# Reshaping a Minibinder for Mediator Subunit 18

Our target is Mediator of RNA polymerase II transcription subunit 18, from Neoptera.

Target sequence: MGAQVNAAELLQQALSSNIIPNQEFLLQGSILDSAAENLLHRLRGLCDNVDASPETFSDIEMCFSLKLPTEKTPVMTVRVRRAQDVEAPLQLRYIGQPELGDRTRPTLVRSSLDIACTPHVIDFLTEMGFRLDFEYSTKGYMFRKGRMKITVSKILKNMTEPISQSYLVELSVLAPKGQDAIAEDMRIFAEQLKPLVQLEKIDYKRFAQMP

Starting binder: MARKRYRVRVRIDDEVYSGSVDAVEGEKSMELVVEHGGNLVFVPVDADGNFELERVAPAEDVVVEVEDED

Structure prediction before any mutation:
Amino acid sequence: MGAQVNAAELLQQALSSNIIPNQEFLLQGSILDSAAENLLHRLRGLCDNVDASPETFSDIEMCFSLKLPTEKTPVMTVRVRRAQDVEAPLQLRYIGQPELGDRTRPTLVRSSLDIACTPHVIDFLTEMGFRLDFEYSTKGYMFRKGRMKITVSKILKNMTEPISQSYLVELSVLAPKGQDAIAEDMRIFAEQLKPLVQLEKIDYKRFAQMP
Amino acid sequence: MARKRYRVRVRIDDEVYSGSVDAVEGEKSMELVVEHGGNLVFVPVDADGNFELERVAPAEDVVVEVEDED
């Protein structure tokens, strides 16, 4: 029995220190349902060799927020991902606001914390004052190429109702801060998926506070 | 097969997310997925530039703009 870092302690540490050690680099795009099989075929050829079929997933994403009694805006939001199709630990995830633009950076970059947890984490969040805001389901395929993760997924509301006739395609890397070359590697990989999907940077801006 | 490219902007309070989408005649595609606090917003766009705002969050002040790119 090895020591496990308690998810509650990690979350509390992040809240108190305002330091998140990892970043997520992201490109996203979408493809129509009718085009998905071609993309999956291309990914199978480009990504790390696996003798078995591509990894699949079917998850519930639960979005929790913590609000002060007098505030409308949450102090913090976190996500808990639960697999529906396999027995696996829950994944507690915190996503910070994206970094404001470096015009030369080809991807969006944001602070990210992702921790494997027992189901007790939900009781812990509730006792800390978090409330469940909403949930949705995702189903799809996951591929890896080195450090890159590629998912091709369907977003479902009410557990069964697709929100669109398309798949969300995400290319992401989770890495410690300071590894800026990752974004260029991701851009290069994304070029190999054209014209099947066009992965793009999501531009992020924040208005300056008005006087 | 008519394909058109649109610029989509999603504003939530004082933050703006922008991206591009390819739309195909007769179908809608998922354009931009925004994860921001308590908002998860999807904007499928058709070839005529029509869209439906699909929110999986209780955000009341989400504004979407869709424009021909270029």

Every structure and outcome here comes from computation, not from an assay.

## The edge strand and central contacts

Looking first at binder Tyr17 to Leu, the predicted binding verdict is unfavorable. The tyrosine, on the binder's second strand, lies against target Ile202 and Tyr204, while the leucine variant cannot be placed reliably. The ring probably supplies a breadth of surface that leucine lacks. The starting design remains our parent, the one we build on.

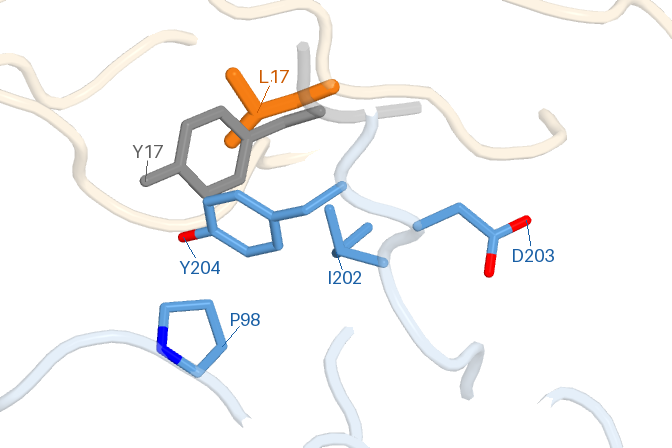
Tyr17 to Leu near target Ile202 and Tyr204, with the old side chain gray, the new one orange and target residues blue. Only one of the repeated predictions is pictured each time, with dashes for its possible hydrogen bonds; the description keeps to bonds found in a majority of the models.

Bearing Glu27 to Asp, Val33 to Tyr, Phe42 to Asp and Glu54 to Pro, the binder is predicted to bind far less strongly. No convincing complex forms. In the parent, Val33 meets target Leu168, Phe42 meets target Ile155 and Ile163, and Glu54 pairs with target Lys157. Putting a charge against those isoleucines or a proline in a strand could each be costly.

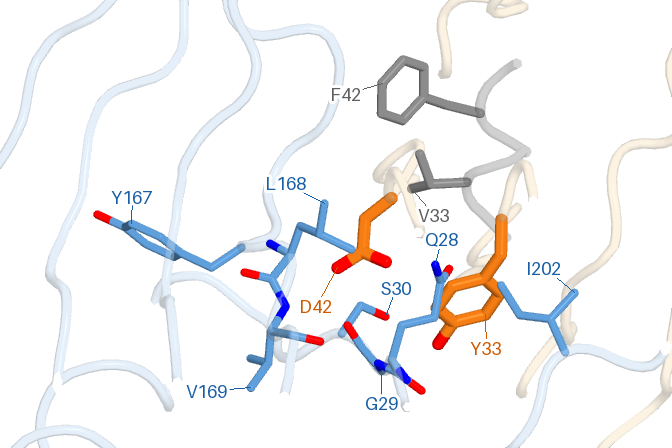
Val33 to Tyr and Phe42 to Asp, overlaid on the parent's pose, with target Gln28, Leu168 and Ile202.

Combining Ser29 to Glu, Glu31 to His, Gly38 to Ala and Val56 to Leu yields a binder expected to grip more firmly. Positions 29 and 31, previously marginal, now both hydrogen-bond to target Ser30, and Leu56 reaches target Tyr136 as well as Phe134. Binder Glu35 also adds target Arg93 to its salt bridges. We cannot divide the credit, and all four mutations carry forward.

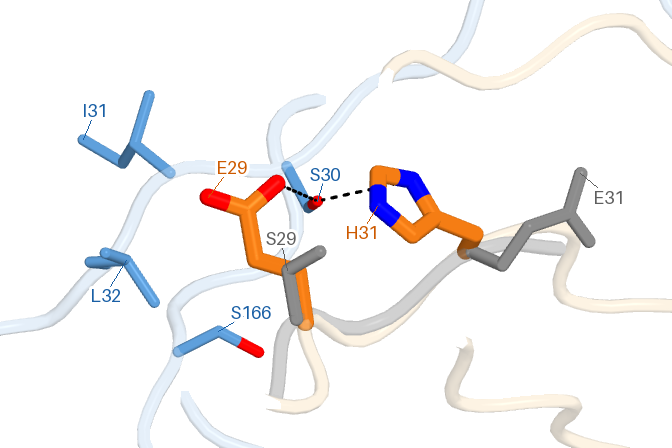
Ser29 to Glu and Glu31 to His beside target Ser30, Leu32 and Ser166.

The Lys28 to Leu variant's modelled grip is far looser than the parent's. This loop lysine only grazes target Ser164 and Gln165, so its contacts do not explain why the binder loses its defined placement.

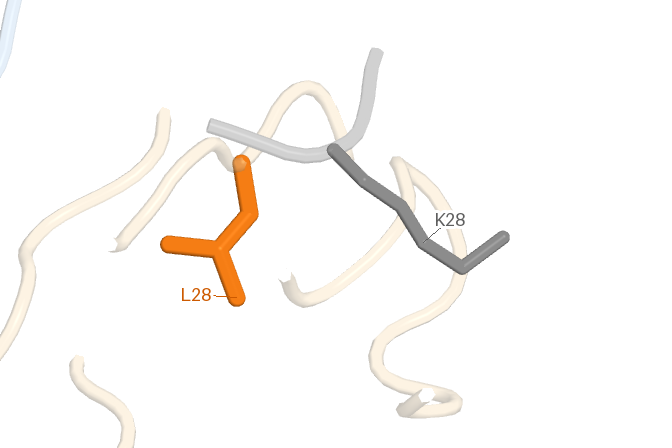
Lys28 to Leu, overlaid on the parent's pose, with no target residue close enough to draw.

Our model estimates that Val24 to Phe, Met30 to Phe and Ala38 to Val together leave binding about unchanged. Position 24 still rests on target Leu32, while position 30 trades target Ile155 and Ile163 for Ser30, Ile31 and Leu32. Binder Val38 fits closer to target Thr77, but binder Glu29 loses its hydrogen bond. The exchanges may cancel, and we keep the parent.

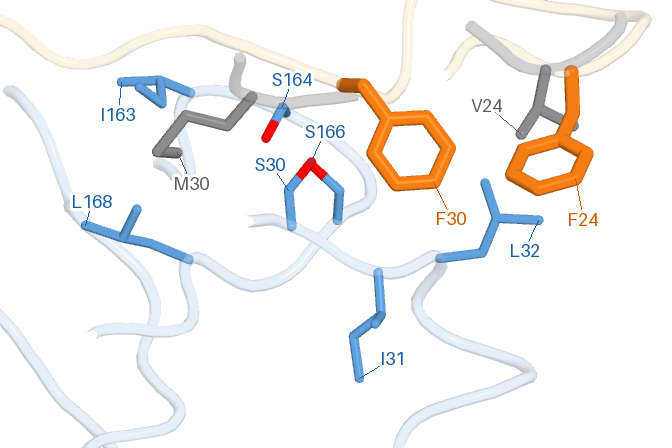
Met30 to Phe and Val24 to Phe with target Ser30, Ile31 and Leu32.

## Salt bridges and hydrophobic patches

With Glu15 to Asp, Leu56 to Phe and Asp61 to Asn, the computed interface is likely better than the parent's. Asp15 keeps its hold on target Tyr204 and exchanges a hydrogen bond to target Gln97 for a salt bridge with Arg206. Phe56 adds packing against target Lys157, while position 61 makes no lasting contact. The charge pair and the ring may both help, and all three mutations carry forward.

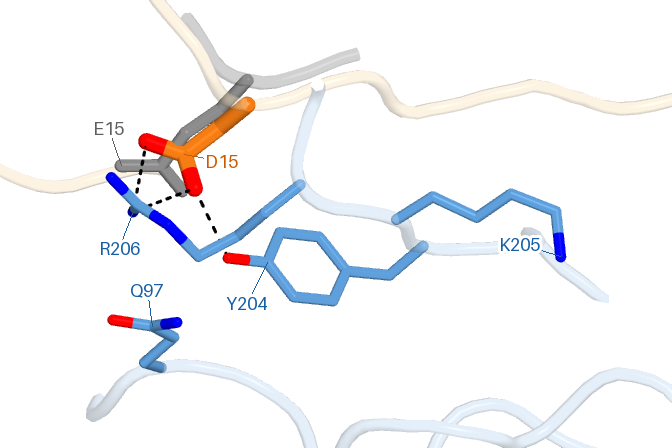
Glu15 to Asp among target Gln97, Tyr204 and Arg206.

For Arg11 to Asp, Glu35 to Asp and Phe56 to Ser, the predicted verdict is strongly unfavorable, with no dependable bound structure. The parent's Arg11 lies on target Phe207, and its Glu35 pairs with target Arg79, Arg93 and Arg110. Aspartate may be too short for those arginines, and serine cannot cover target Phe134 and Tyr136 as a ring does.

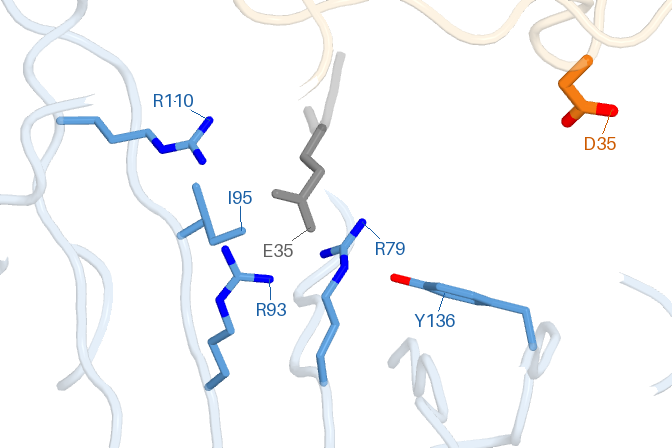
Glu35 to Asp, overlaid on the parent's pose, near target Arg79, Arg93 and Arg110.

Carrying Leu32 to Pro, Val33 to Phe, Glu35 to Ala and Ala38 to Leu, the binder is expected to bind much less strongly. Its position becomes uncertain. Alanine removes the charge facing the arginines, and the mutations at 32 and 33 may distort a loop that touches target Ile202, Gln28 and Leu168.

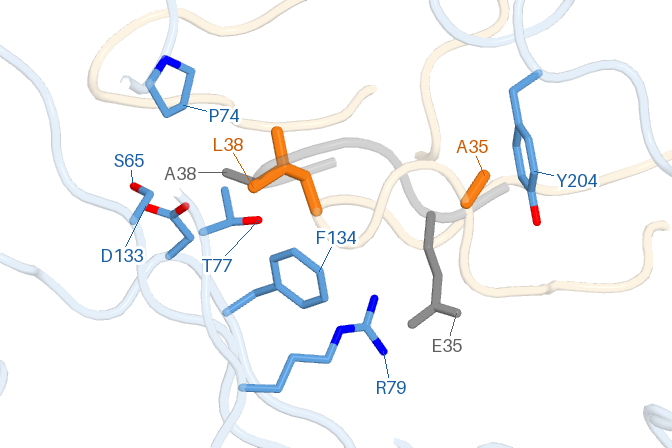
Ala38 to Leu and Glu35 to Ala with target Thr77, Arg79 and Phe134.

Val24 to Trp yields a binder predicted to grip about as firmly as the parent. Both side chains lean on target Leu32. As with phenylalanine earlier, extra bulk finds no new partner, and valine stays.

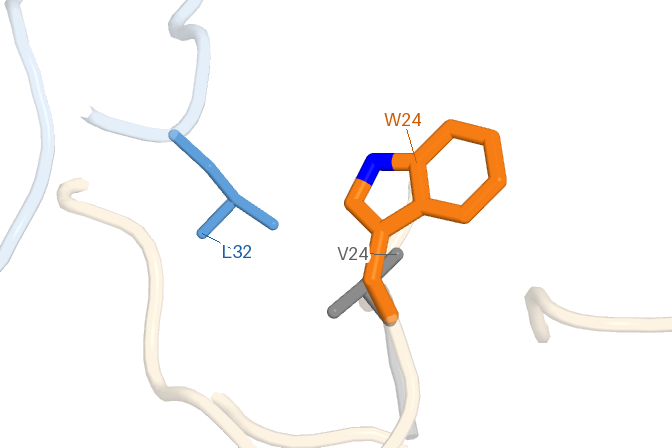
Val24 to Trp beside target Leu32.

With Met30 to Leu, Glu35 to Arg, Gly37 to Arg and Phe42 to His, the computed grip is far looser. The parent's Glu35 side chain and Gly37 backbone both engage target Arg79, so two positive charges arrive at an already positive patch. Repulsion is plausible, as is poorer packing at 42, but the complex is too uncertain to tell.

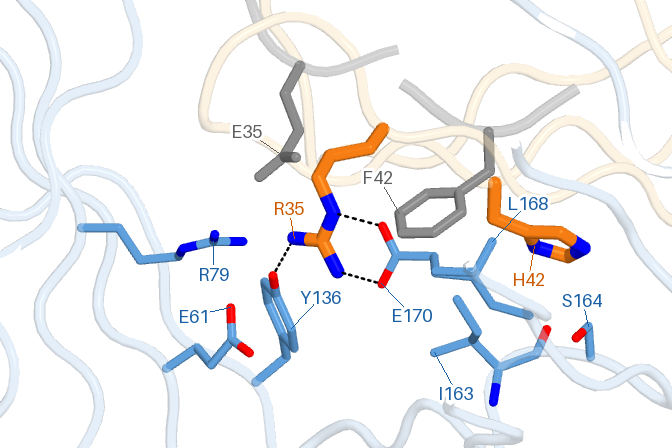
Glu35 to Arg and Phe42 to His with target Arg79, Tyr136 and Ile163.

## The loops and neighboring strands

Our model estimates that Ala57 to Gly boosts binding. The alanine has no steady contact, and glycine only brushes target Phe134. Elsewhere, binder Val16, Ala38 and Pro58 gain packing on target Phe207, Thr77 and Pro74 respectively, although binder Phe56 loses some of its own. Glycine's flexibility may let the loop settle differently. This variant becomes the parent.

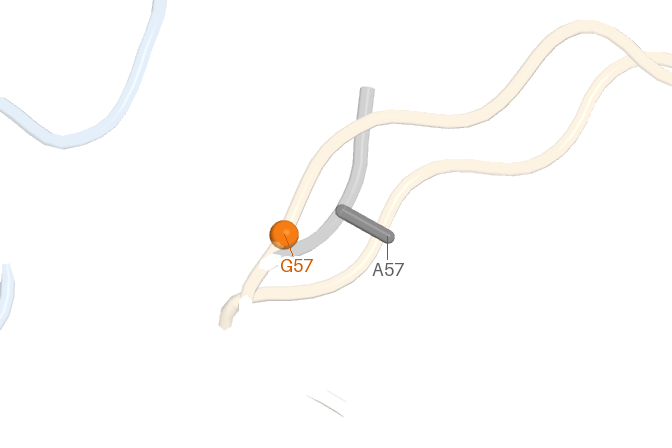
Ala57 to Gly, with no target residue near enough to draw.

For Ala38 to Leu alone, the predicted interface is likely worse. Leucine spreads across target Ser65, Pro74, Thr77 and Asp133, but alanine's backbone hydrogen bond to Thr77 disappears, as does the one between binder Asn39 and target Arg79. The larger side chain seems to buy contact by displacing the loop.

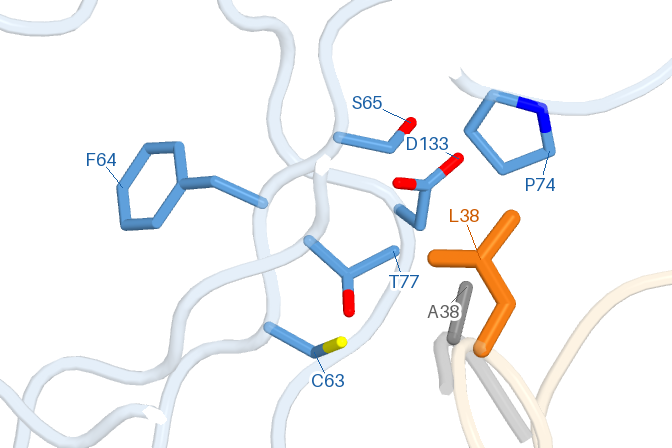
Ala38 to Leu among target Ser65, Pro74, Thr77 and Asp133.

Looking at Glu27 to Lys, Glu29 to Leu and Glu52 to Met, the computed verdict is very unfavorable. In the parent, Glu27 and Glu29 lie against target Leu32, and Glu52 skims target Ile163. None forms a salt bridge, and without a trustworthy new structure the cause stays open.

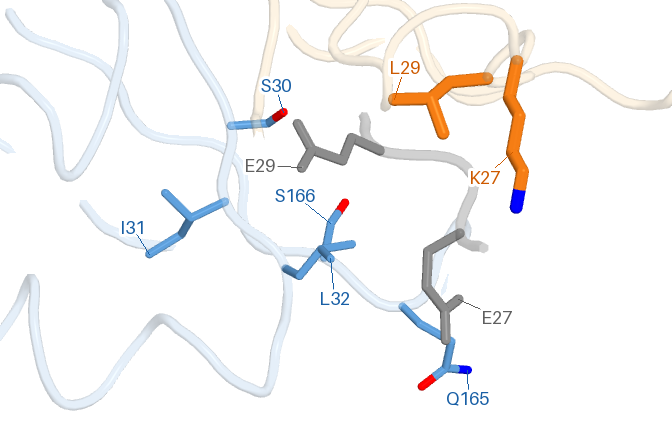
Glu29 to Leu and Glu27 to Lys, overlaid on the parent's pose, near target Leu32, Gln165 and Ser166.

Bearing Leu40 to Phe, the binder is predicted to bind with about the same strength. The ring keeps target Phe134 and Tyr136 and adds Ile155, while binder Pro58 loses target Pro74. Either hydrophobic residue appears to suit this patch, and leucine stays.

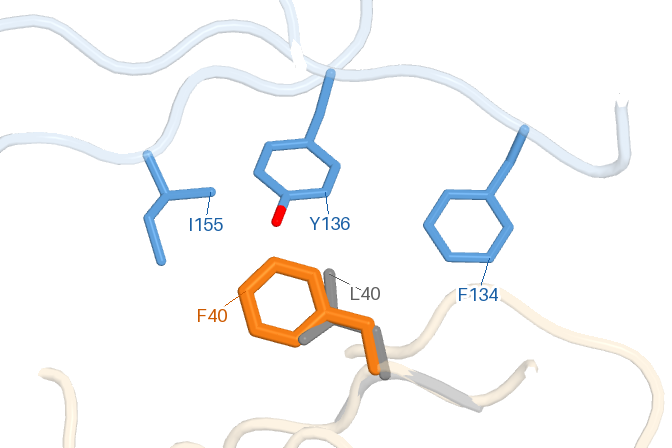
Leu40 to Phe against target Phe134, Tyr136 and Ile155.

Together, Lys4 to Arg, Lys28 to Pro, Glu29 to Val and Met30 to Pro yield a binder expected to grip less firmly. Position 4 stays out of contact, and Pro28 gains packing on target Leu32. Position 30, however, loses its backbone hydrogen bonds to target Ser30 and Ser166, though Val29 picks up the latter. Proline has no backbone amide hydrogen, which may contribute.

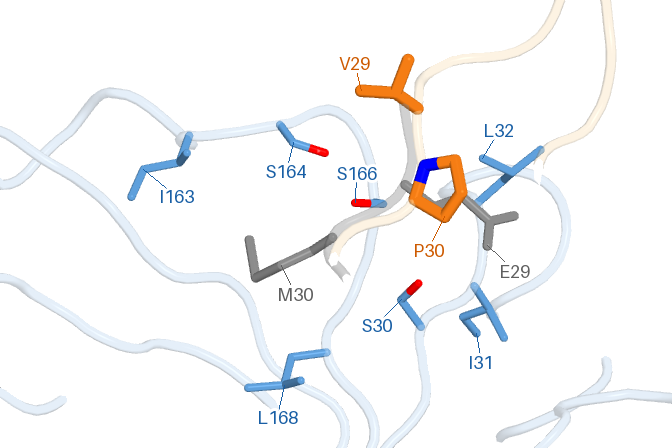
Glu29 to Val and Met30 to Pro near target Ser30, Ile163 and Ser166.

With Ser18 to Tyr, Glu35 to Tyr and Asn39 to Asp, the modelled grip is much looser, and no clear binding mode emerges. The parent's Ser18 and Asn39 make backbone hydrogen bonds to target Asp203 and Arg79 respectively. Those could survive a side-chain swap, but Glu35's salt bridges cannot, making their loss a reasonable suspect.

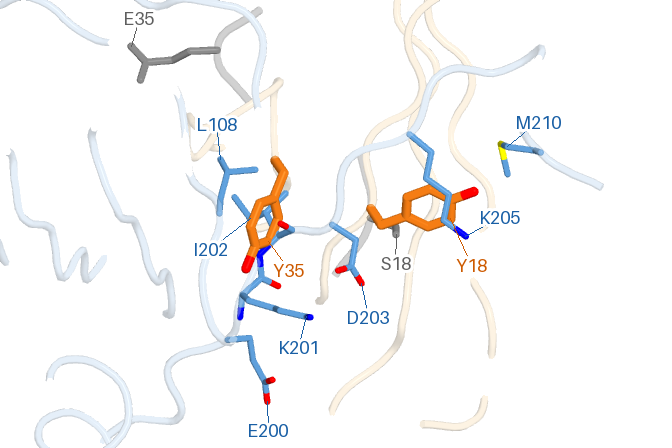
Glu35 to Tyr and Ser18 to Tyr, overlaid on the parent's pose, with target Leu108, Asp203 and Lys205.

## The whole interface

The best design is the Ala57 to Gly variant, which also carries Asp15, Glu29, His31, Ala38, Phe56 and Asn61. Its predicted binding is far better than that of the starting binder.

Final binder: MARKRYRVRVRIDDDVYSGSVDAVEGEKEMHLVVEHGANLVFVPVDADGNFELERFGPAENVVVEVEDED

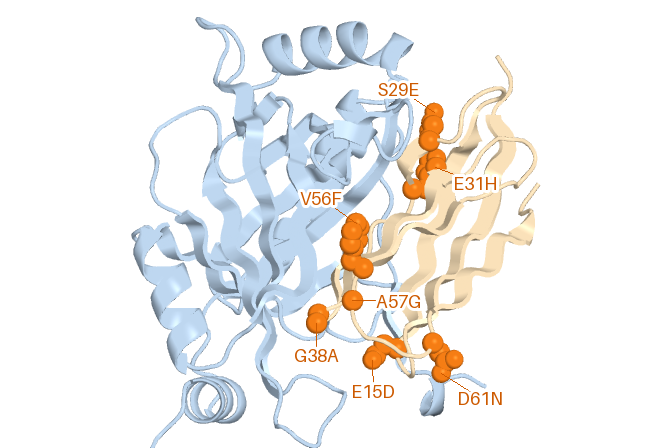
The final complex, with the target pale blue, the binder pale orange and side chains that differ from the start as orange spheres.

So what does this target want? The predictions favor a binder strand whose backbone, at positions 16 and 18, pairs with target Lys205 and Asp203. Along it they prefer tyrosine over leucine at 17, and an acid at 15 that can meet target Arg206. They also favor glutamate at 35, facing the target's arginine cluster: every variant replacing it fares far worse, although none changes it alone.

The favored designs put hydrophobic side chains at binder 30 and 42 against target Ile155 and Ile163, at 32 and 33 against target Ile202 and Leu168, and at 40 and 56 against target Phe134. They keep polar residues at 29 and 31, an acid at 54 for target Lys157, and small loop residues at 38 and 57.

Extra bulk at binder 24 or 40 brings no predicted gain. The predictions argue against leucine at 28 or 38 and, less directly, against proline in the contacting strands or positive charge near the arginines.